The target was the ferric uptake regulation protein from Myxococcia.

Target sequence: MAHEAELKALTGYLEKNHLKQTKQRELILHSFLAANRHLTSEDLYQTVREEYPNIGYTTVYRTMKLLVEAGLAAERHFDDGITRYEVEQGHHDHLVCIECGKIQEFGSSEIEEIQNEIARRHSFRIKRHRHELYGHCSSCQDEAP

Starting minibinder sequence: SAVKKLIRILEKAEPTDGKYIEAMFEFWEAAADEDEEPDEELEEELEEAMDRAFERYLRAKARRRRRRRRRRR

Predicted structure:
């Protein structure tokens, strides 16, 4: 049910690259997606071992690299030299209320089509995009005339 | 072999920094990019060595936190 599309994507990537899907990889994927925040491999390892004590750190580390290759995770590199991961959604589009600070995520296939057209014209491969639209949420509109 | 040498280095390692752990994985991945058949047994041995090195890192990290608490007394 939850995360079924991501699990299928991982499985498809693994099969394409002649790699075996394992229960450990599925558990790591589930834990990563459920956390839905920036994590190091160490952070994720500590979380996963609470439910699966026999998990090895190498398995967690290598699975995160596989998730990046499969397009399910994005790497972030900070000044401390430690890699952090976040869920790669393909769409990191936000509606940001400038009054109360509320943030809503959105996605549009129409915007994606336009972006792909532009990229094609420039011989450019899009890996991801991020839009931030600033305005007023419904609550803040109701308060204003 | 390069993998066997890495395993011996890992068995003696006392990592104090997460950057060291990541550097060791990066070195391993670069070595694995060769177009040669993988030695599955040797790869498992390397994984175990990496996991043991990481556990030593965790224990050392915990010991440093305990020493800091005791010095406050």
């Amino acid at each position: 049910m939850a995360h079924e599309a991501e699990l299928k994507a991982l499985t498809g990537y693994l099969e394409k690259n002649h790699l075996k899907q394992t229960k450990q990889r599925e558990l790591i994927l589930h834990s990563f997606l459920a956390a839905n925040r920036h994590l190091t491999s160490e952070d994720l390892y500590q979380t996963v071992r609470e439910e699966y004590p026999n998990i090895g750190y190498t398995t967690v580390y290598r699975t995160m690299k596989l998730l990046v290759e499969a397009g399910l995770a994005a790497e972030r590199h900070f000044d401390d030299g430690i890699t952090r991961y976040e869920v790669e959604q393909g769409h990191h589009d936000h509606l940001v209320c400038i009054e109360c600070g509320k943030i809503q995520e959105f996605g549009s296939s129409e915007i994606e089509e336009i972006q792909n057209e532009i990229a094609r014209r420039h011989s450019f491969r899009i890996k991801r995009h991020r839009h931030e639209l600033y305005g007023h949420c419904s609550s803040c509109q109701d308060e204003a005339p | 072999s390069a993998v066997k040498k890495l395993i011996r280095i890992l068995e003696k390692a006392e990592p104090t920094d997460g950057k060291y752990i990541e550097a060791m994985f990066e070195f391993w991945e670069a070595a694995a990019d060769e177009d040669e058949e993988p030695d599955e047994e040797l790869e498992e041995e390397l994984e175990e060595a990496m996991d043991r090195a990481f556990e030593r890192y965790l224990r050392a990290k915990a010991r440093r936190r305990r020493r800091r608490r005791r010095r406050r007394r």

Every structure and binding outcome described here came from computation, not from experiment.

The first mutant was D51Q. The binder's D51, on helix 3, lay against target G56 and hydrogen-bonded to the backbone of target Y57 and T58 and to the T58 side chain. If this swap was made, the prediction ran, the binder would bind worse. No reliable bound arrangement emerged, but the short, charged aspartate probably fitted those hydrogen-bond donors in a way that the longer, neutral glutamine could not. The starting design remained the parent sequence.

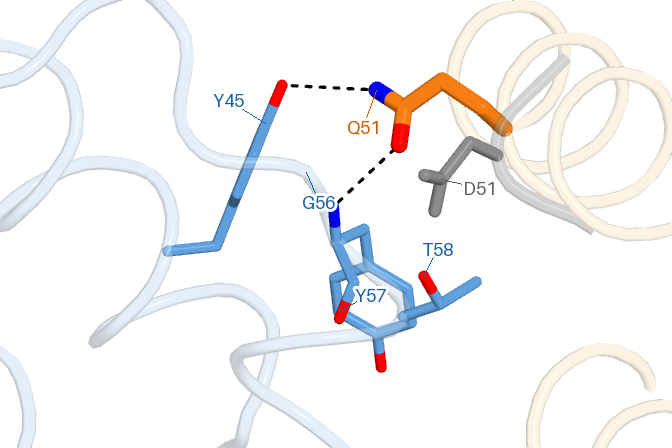
D51Q near target Y45, G56, Y57 and T58, with the old side chain in gray, the new one in orange and target residues in blue. Here and below, any dashes link polar atoms that lie close in one sampled model; a bond that most other predictions lack is treated as absent in the text.

E22L/F25P changed binder helix 2, where E22 hydrogen-bonded to target T83 and F25 rested on target Y57, T58 and Y61. Summed up briefly, the predicted binding was far worse. The binder could not be placed with confidence. Leucine cannot make glutamate's side-chain hydrogen bonds, and proline tends to break helices, so either swap could have been responsible.

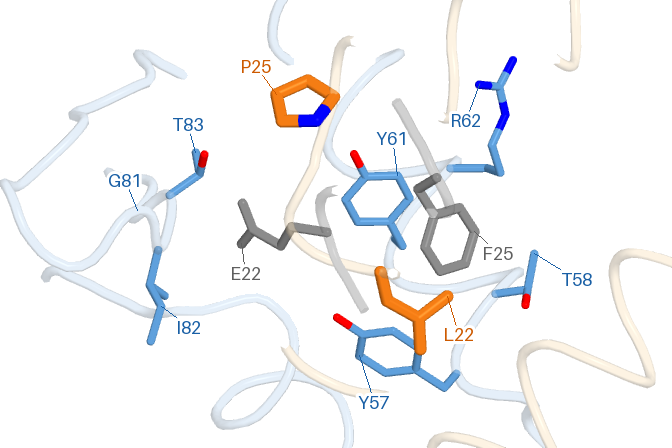
E22L/F25P near target Y57, T58, Y61 and T83.

G18Y/F25M altered the same helix, replacing a glycine with no steady target contact and the phenylalanine that lay on target Y57, T58 and Y61. All told, this mutant was predicted to bind more strongly, and it became the parent sequence. M25 kept the phenylalanine's partners, while Y18 reached target T40, E42, Y57 and I82 and hydrogen-bonded to that Y57. Binder E22 also gained contact with target I82, and binder M50 replaced E47 in packing against target T58. The tyrosine plausibly filled unused space, though neither swap was tested alone.

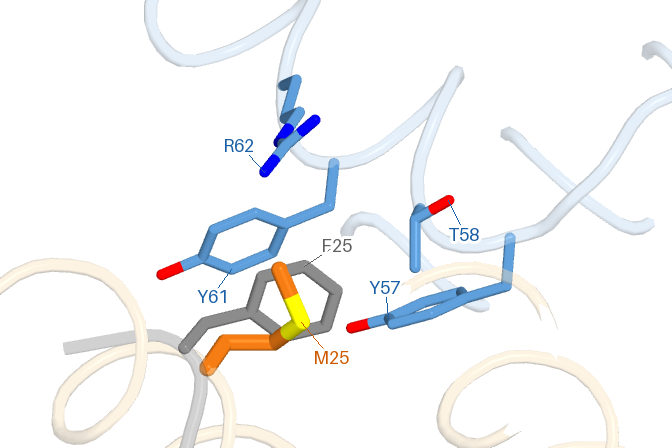
F25M near target Y57, T58, Y61 and R62.

In E29D/F54Y, the old E29 only grazed target Y61 and K65, whereas F54, on helix 3, sat against target E42, Y45 and Y57. The mutant was expected to bind far less avidly than the parent sequence. D29 formed a salt bridge with target R62 and Y54 added a hydrogen bond to target E42, but binder Y57 stopped packing against that glutamate. The new polar contacts apparently did not repay the cost of one or both swaps.

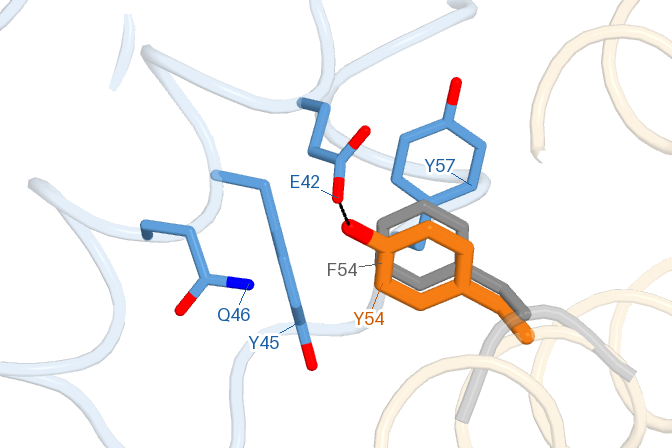
F54Y near target E42, Y45, Q46 and Y57.

Consider M50E, which replaced a helix 3 methionine lying against target T58. It greatly worsened predicted binding and left no trustworthy model of the complex. A charge was probably costly where a nonpolar side chain had covered the threonine, especially beside the binder's acidic E47 and D51.

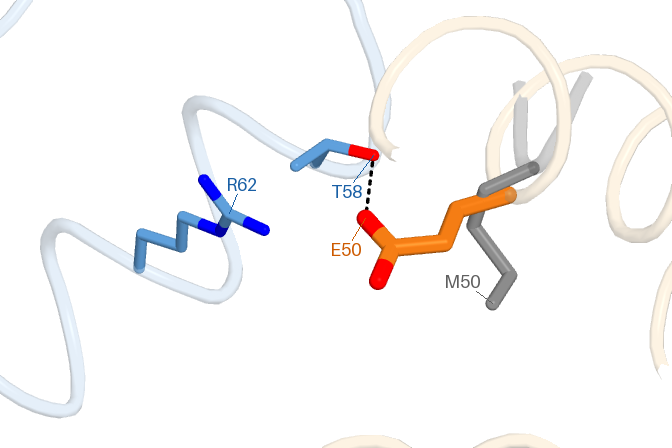
M50E near target T58 and R62.

K19R/F54L involved both contacting helices. Binder K19 hydrogen-bonded to the backbone of target D80 and touched target I82, while F54 met target E42, Y45 and Y57. With these swaps made, the binder was predicted to bind far worse. Its placement was uncertain. Losing a flat ring beside the target's tyrosines was a plausible cause, but the arginine's share could not be separated out.

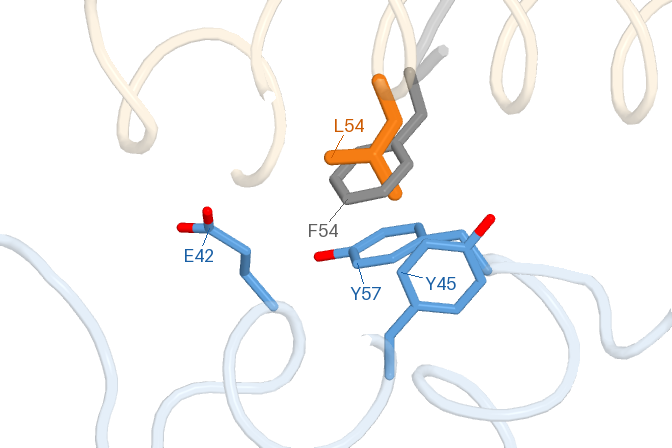
F54L near target E42, Y45 and Y57.

E47L replaced a helix 3 glutamate that, in the parent sequence, formed a salt bridge with target R62. In a word, the prediction was worse. L47 leaned on target T58, while binder Y18 lost touch with target T40 and binder E22 with target I82. This spot seemed to favor a side chain capable of polar bonds, and the distant losses suggested a small shift of the binder.

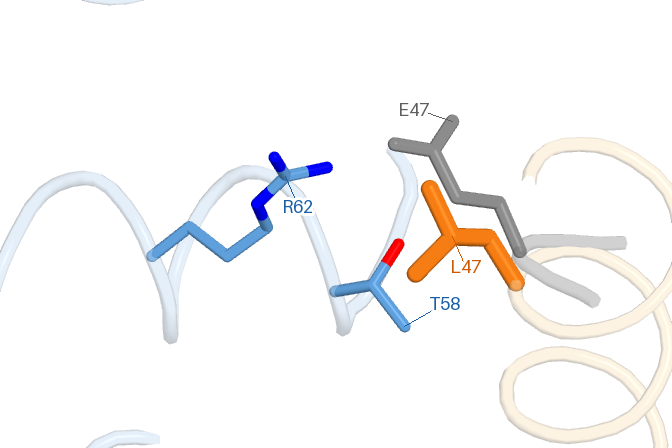
E47L near target T58 and R62.

Y57R changed the binder's own Y57, on helix 3, which both lay against and hydrogen-bonded to target E42. Overall, the mutant was computed to bind much more weakly, and no dependable bound structure was found. Although arginine could in principle pair with glutamate, the tyrosine's rigid ring and placed hydroxyl probably mattered more than opposite charge.

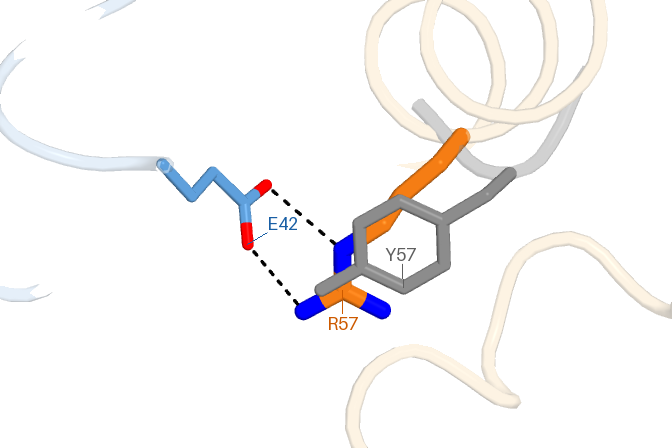
Binder Y57R near target E42.

E43Y replaced a helix 3 glutamate that just brushed target R62. The mutant was expected to bind more avidly than the parent sequence, and it took over that role. Y43 itself made no steady target contact. Binder E47 traded its salt bridge with target R62 for packing and a hydrogen bond with target T58, and binder D51 also settled against T58. Any benefit seemed indirect, and the contacts did not establish its cause.

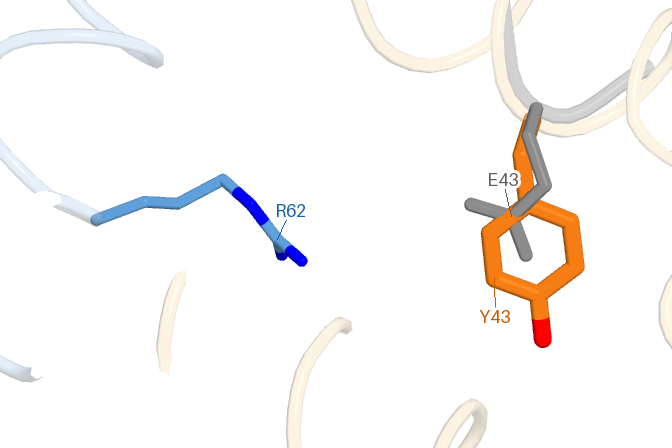
E43Y near target R62.

Take next F54I/E55V, at neighbors on helix 3. F54 contacted target E42, Y45 and Y57, and E55 made a hydrogen bond to target Y45 and a salt bridge with target R49. The pair sharply worsened predicted binding, leaving the complex without a confident structure. The lost ring, the lost polar bonds and the poor helix-forming tendency of beta-branched residues could all have contributed.

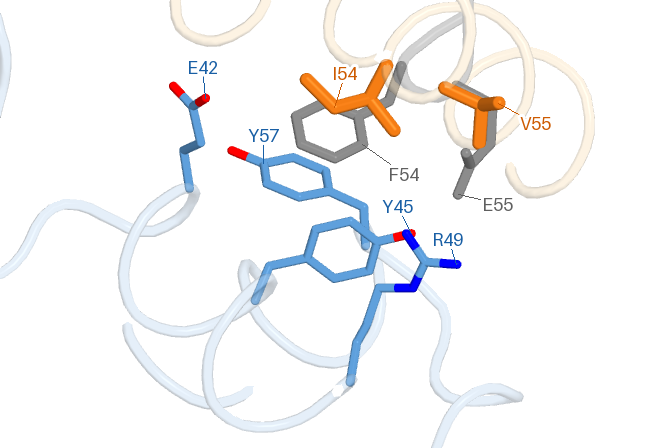
F54I/E55V near target E42, Y45, R49 and Y57.

I21V shortened a helix 2 side chain that rested on target Y57. If valine stood there, the calculation indicated, binding would be worse. V21 still touched that tyrosine, but binder Y18 no longer packed against it. New contacts from Y18 to the backbone of target S41 and from binder L58 to target E42 did not compensate. Isoleucine's extra carbon probably helped keep the cluster around target Y57 snug.

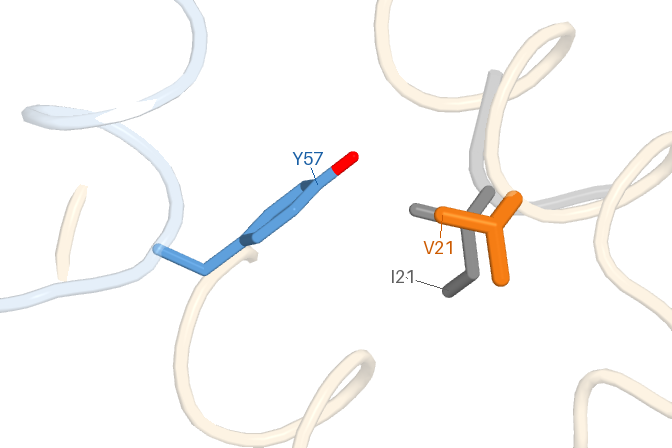
I21V near target Y57.

M25V changed the helix 2 methionine that spanned target Y57, T58 and Y61. Put shortly, the computed outcome was far worse. V25 made no steady contact, and binder E22 lost a hydrogen bond to target T83. Binder E47 and D51 each gave up some contact with target T58, with E47 returning to target R62. Valine was probably too short for a surface that both phenylalanine and methionine had reached.

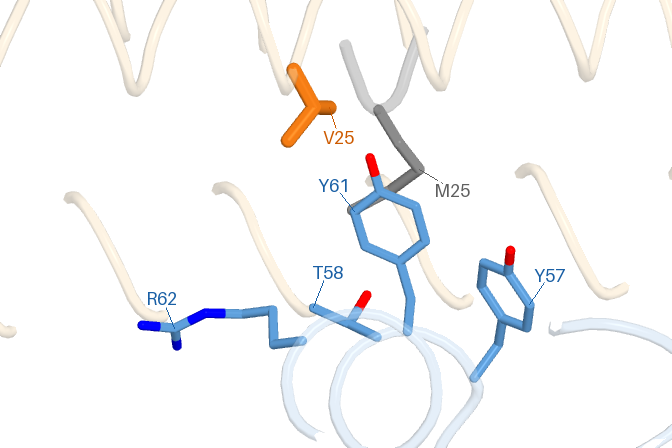
M25V near target Y57, T58, Y61 and R62.

Y18R replaced the helix 2 tyrosine nestled among target T40, E42, Y57 and I82. On balance, this mutant was predicted to bind far more weakly. R18 kept contact with target T40 and formed a salt bridge with E42, but no longer met target Y57 or I82. Binder K19 and E22 also let go of target I82, and K19 lost its bond to target D80. The ring seemed to tie this patch together in a way a charge pair could not.

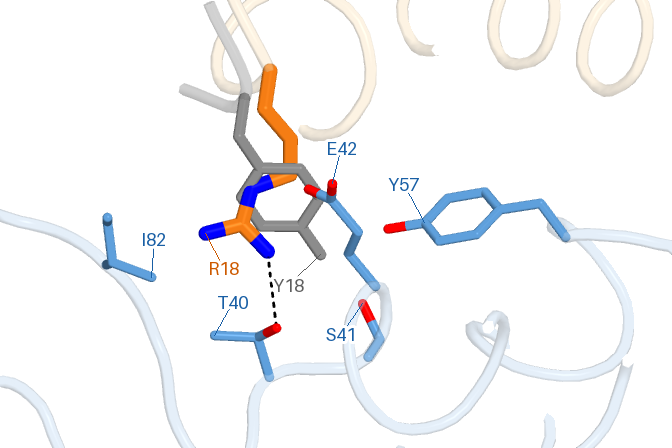
Y18R near target T40, S41, E42, Y57 and I82.

F54Y, now on its own, added a hydroxyl to the binder ring that met target E42, Y45 and Y57. The mutant was expected to bind much less avidly than the parent sequence. Y54 kept the tyrosine contacts but lost target E42, and binder E47 lost its hydrogen bond to target T58. The site probably had little room for a hydroxyl, which may also have explained the earlier E29D/F54Y result.

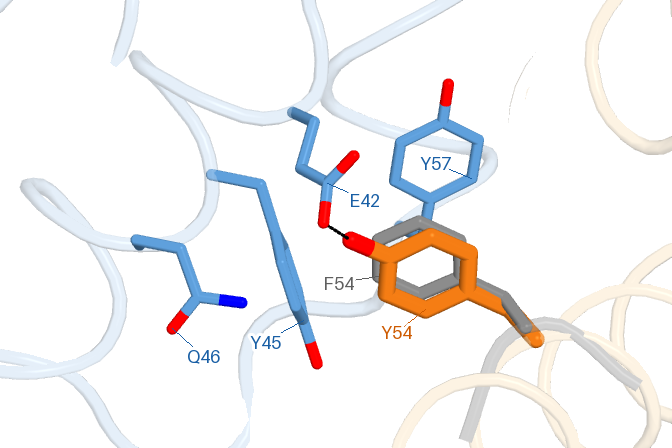
F54Y near target E42, Y45, Q46 and Y57.

Consider A32E, at a helix 2 alanine with no steady target contact. It improved predicted binding and was carried into the parent sequence. E32 formed a salt bridge with target R62, and binder E29 came to rest on target Y61. The longer, acidic side chain likely supplied a partner for the arginine that binder E47 had left, without sacrificing an existing contact.

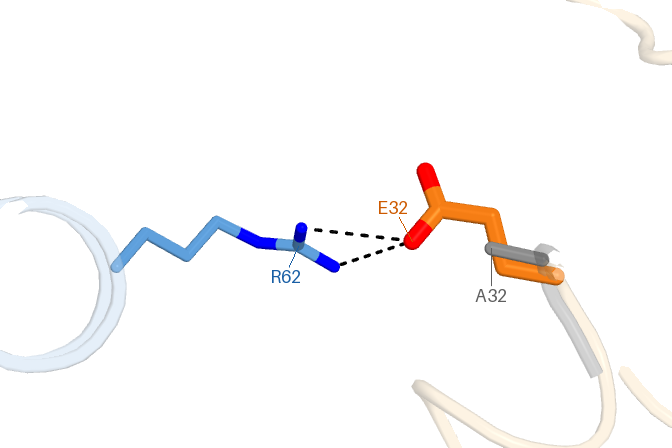
A32E near target R62.

A2L lay on binder helix 1, where the alanine had no lasting contact with the target. With this swap made, the binder was predicted to bind about equally well. L2 made no steady contact either, presumably being too far from the interface to matter, and the swap was not kept.

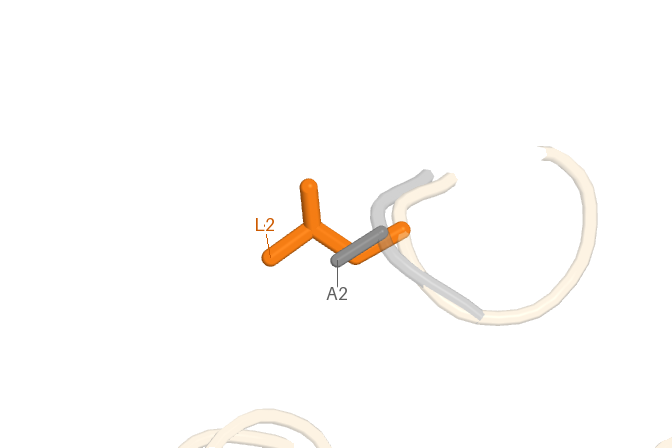
A2L, with no target residue close enough to be drawn.

E26R reversed the charge of a helix 2 residue that had no steady target partner. In a word, the prediction was neutral. R26 only skimmed target Y61, G81 and T83, probably too lightly to help or harm, and the parent sequence stayed as it was.

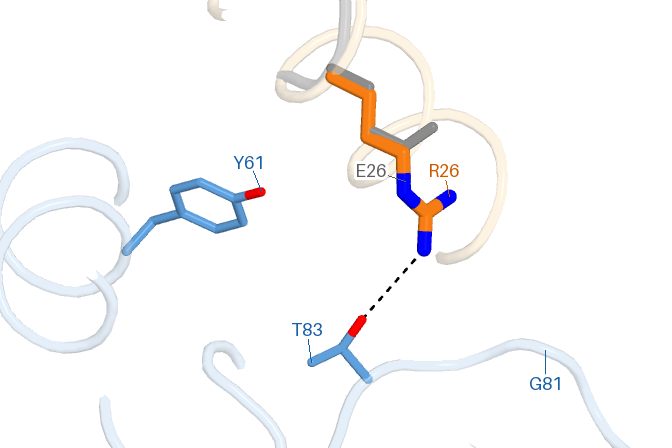
E26R near target Y61, G81 and T83.

The best design overall carried G18Y/F25M/A32E/E43Y. It was predicted to bind far better than the starting design, with a confidently modelled interface.

Final sequence: SAVKKLIRILEKAEPTDYKYIEAMMEFWEAAEDEDEEPDEELYEELEEAMDRAFERYLRAKARRRRRRRRRRR

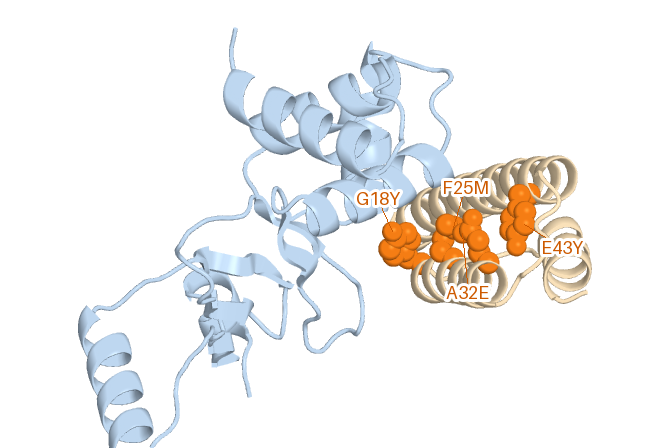
The whole final complex, with the target in pale blue, the binder in pale orange and the side chains that differ from the start as orange spheres.

The predictions favored a binder whose helices 2 and 3 surrounded target Y57 and T58 with closely fitted side chains. Around target Y57, that meant tyrosine at binder position 18, isoleucine at 21, a long nonpolar residue such as methionine at 25, and phenylalanine at 54. Target T58 was best served by the binder's nonpolar M50, its hydrogen-bonding E47 and the short D51, which also reached the target backbone. Around this core, the favored design paired binder Y57 with target E42 and an acid at position 32 with target R62, while binder K19 and E22 held the target loop from D80 to T83 and binder E55 bonded to target Y45. Tyrosine at binder position 43 was favored without a steady contact of its own. Binder W28 lay against target T58 and R62, and binder K61 paired with target E42, but neither was varied.

The predictions argued against shortening the nonpolar side chains at binder positions 21 and 25, adding a hydroxyl at 54, replacing the acids at 47 and 51, or putting charged residues in place of Y18, M50 or Y57. A new salt bridge was favored where it used an idle position at the edge of the interface, and not where it came at the expense of existing packing.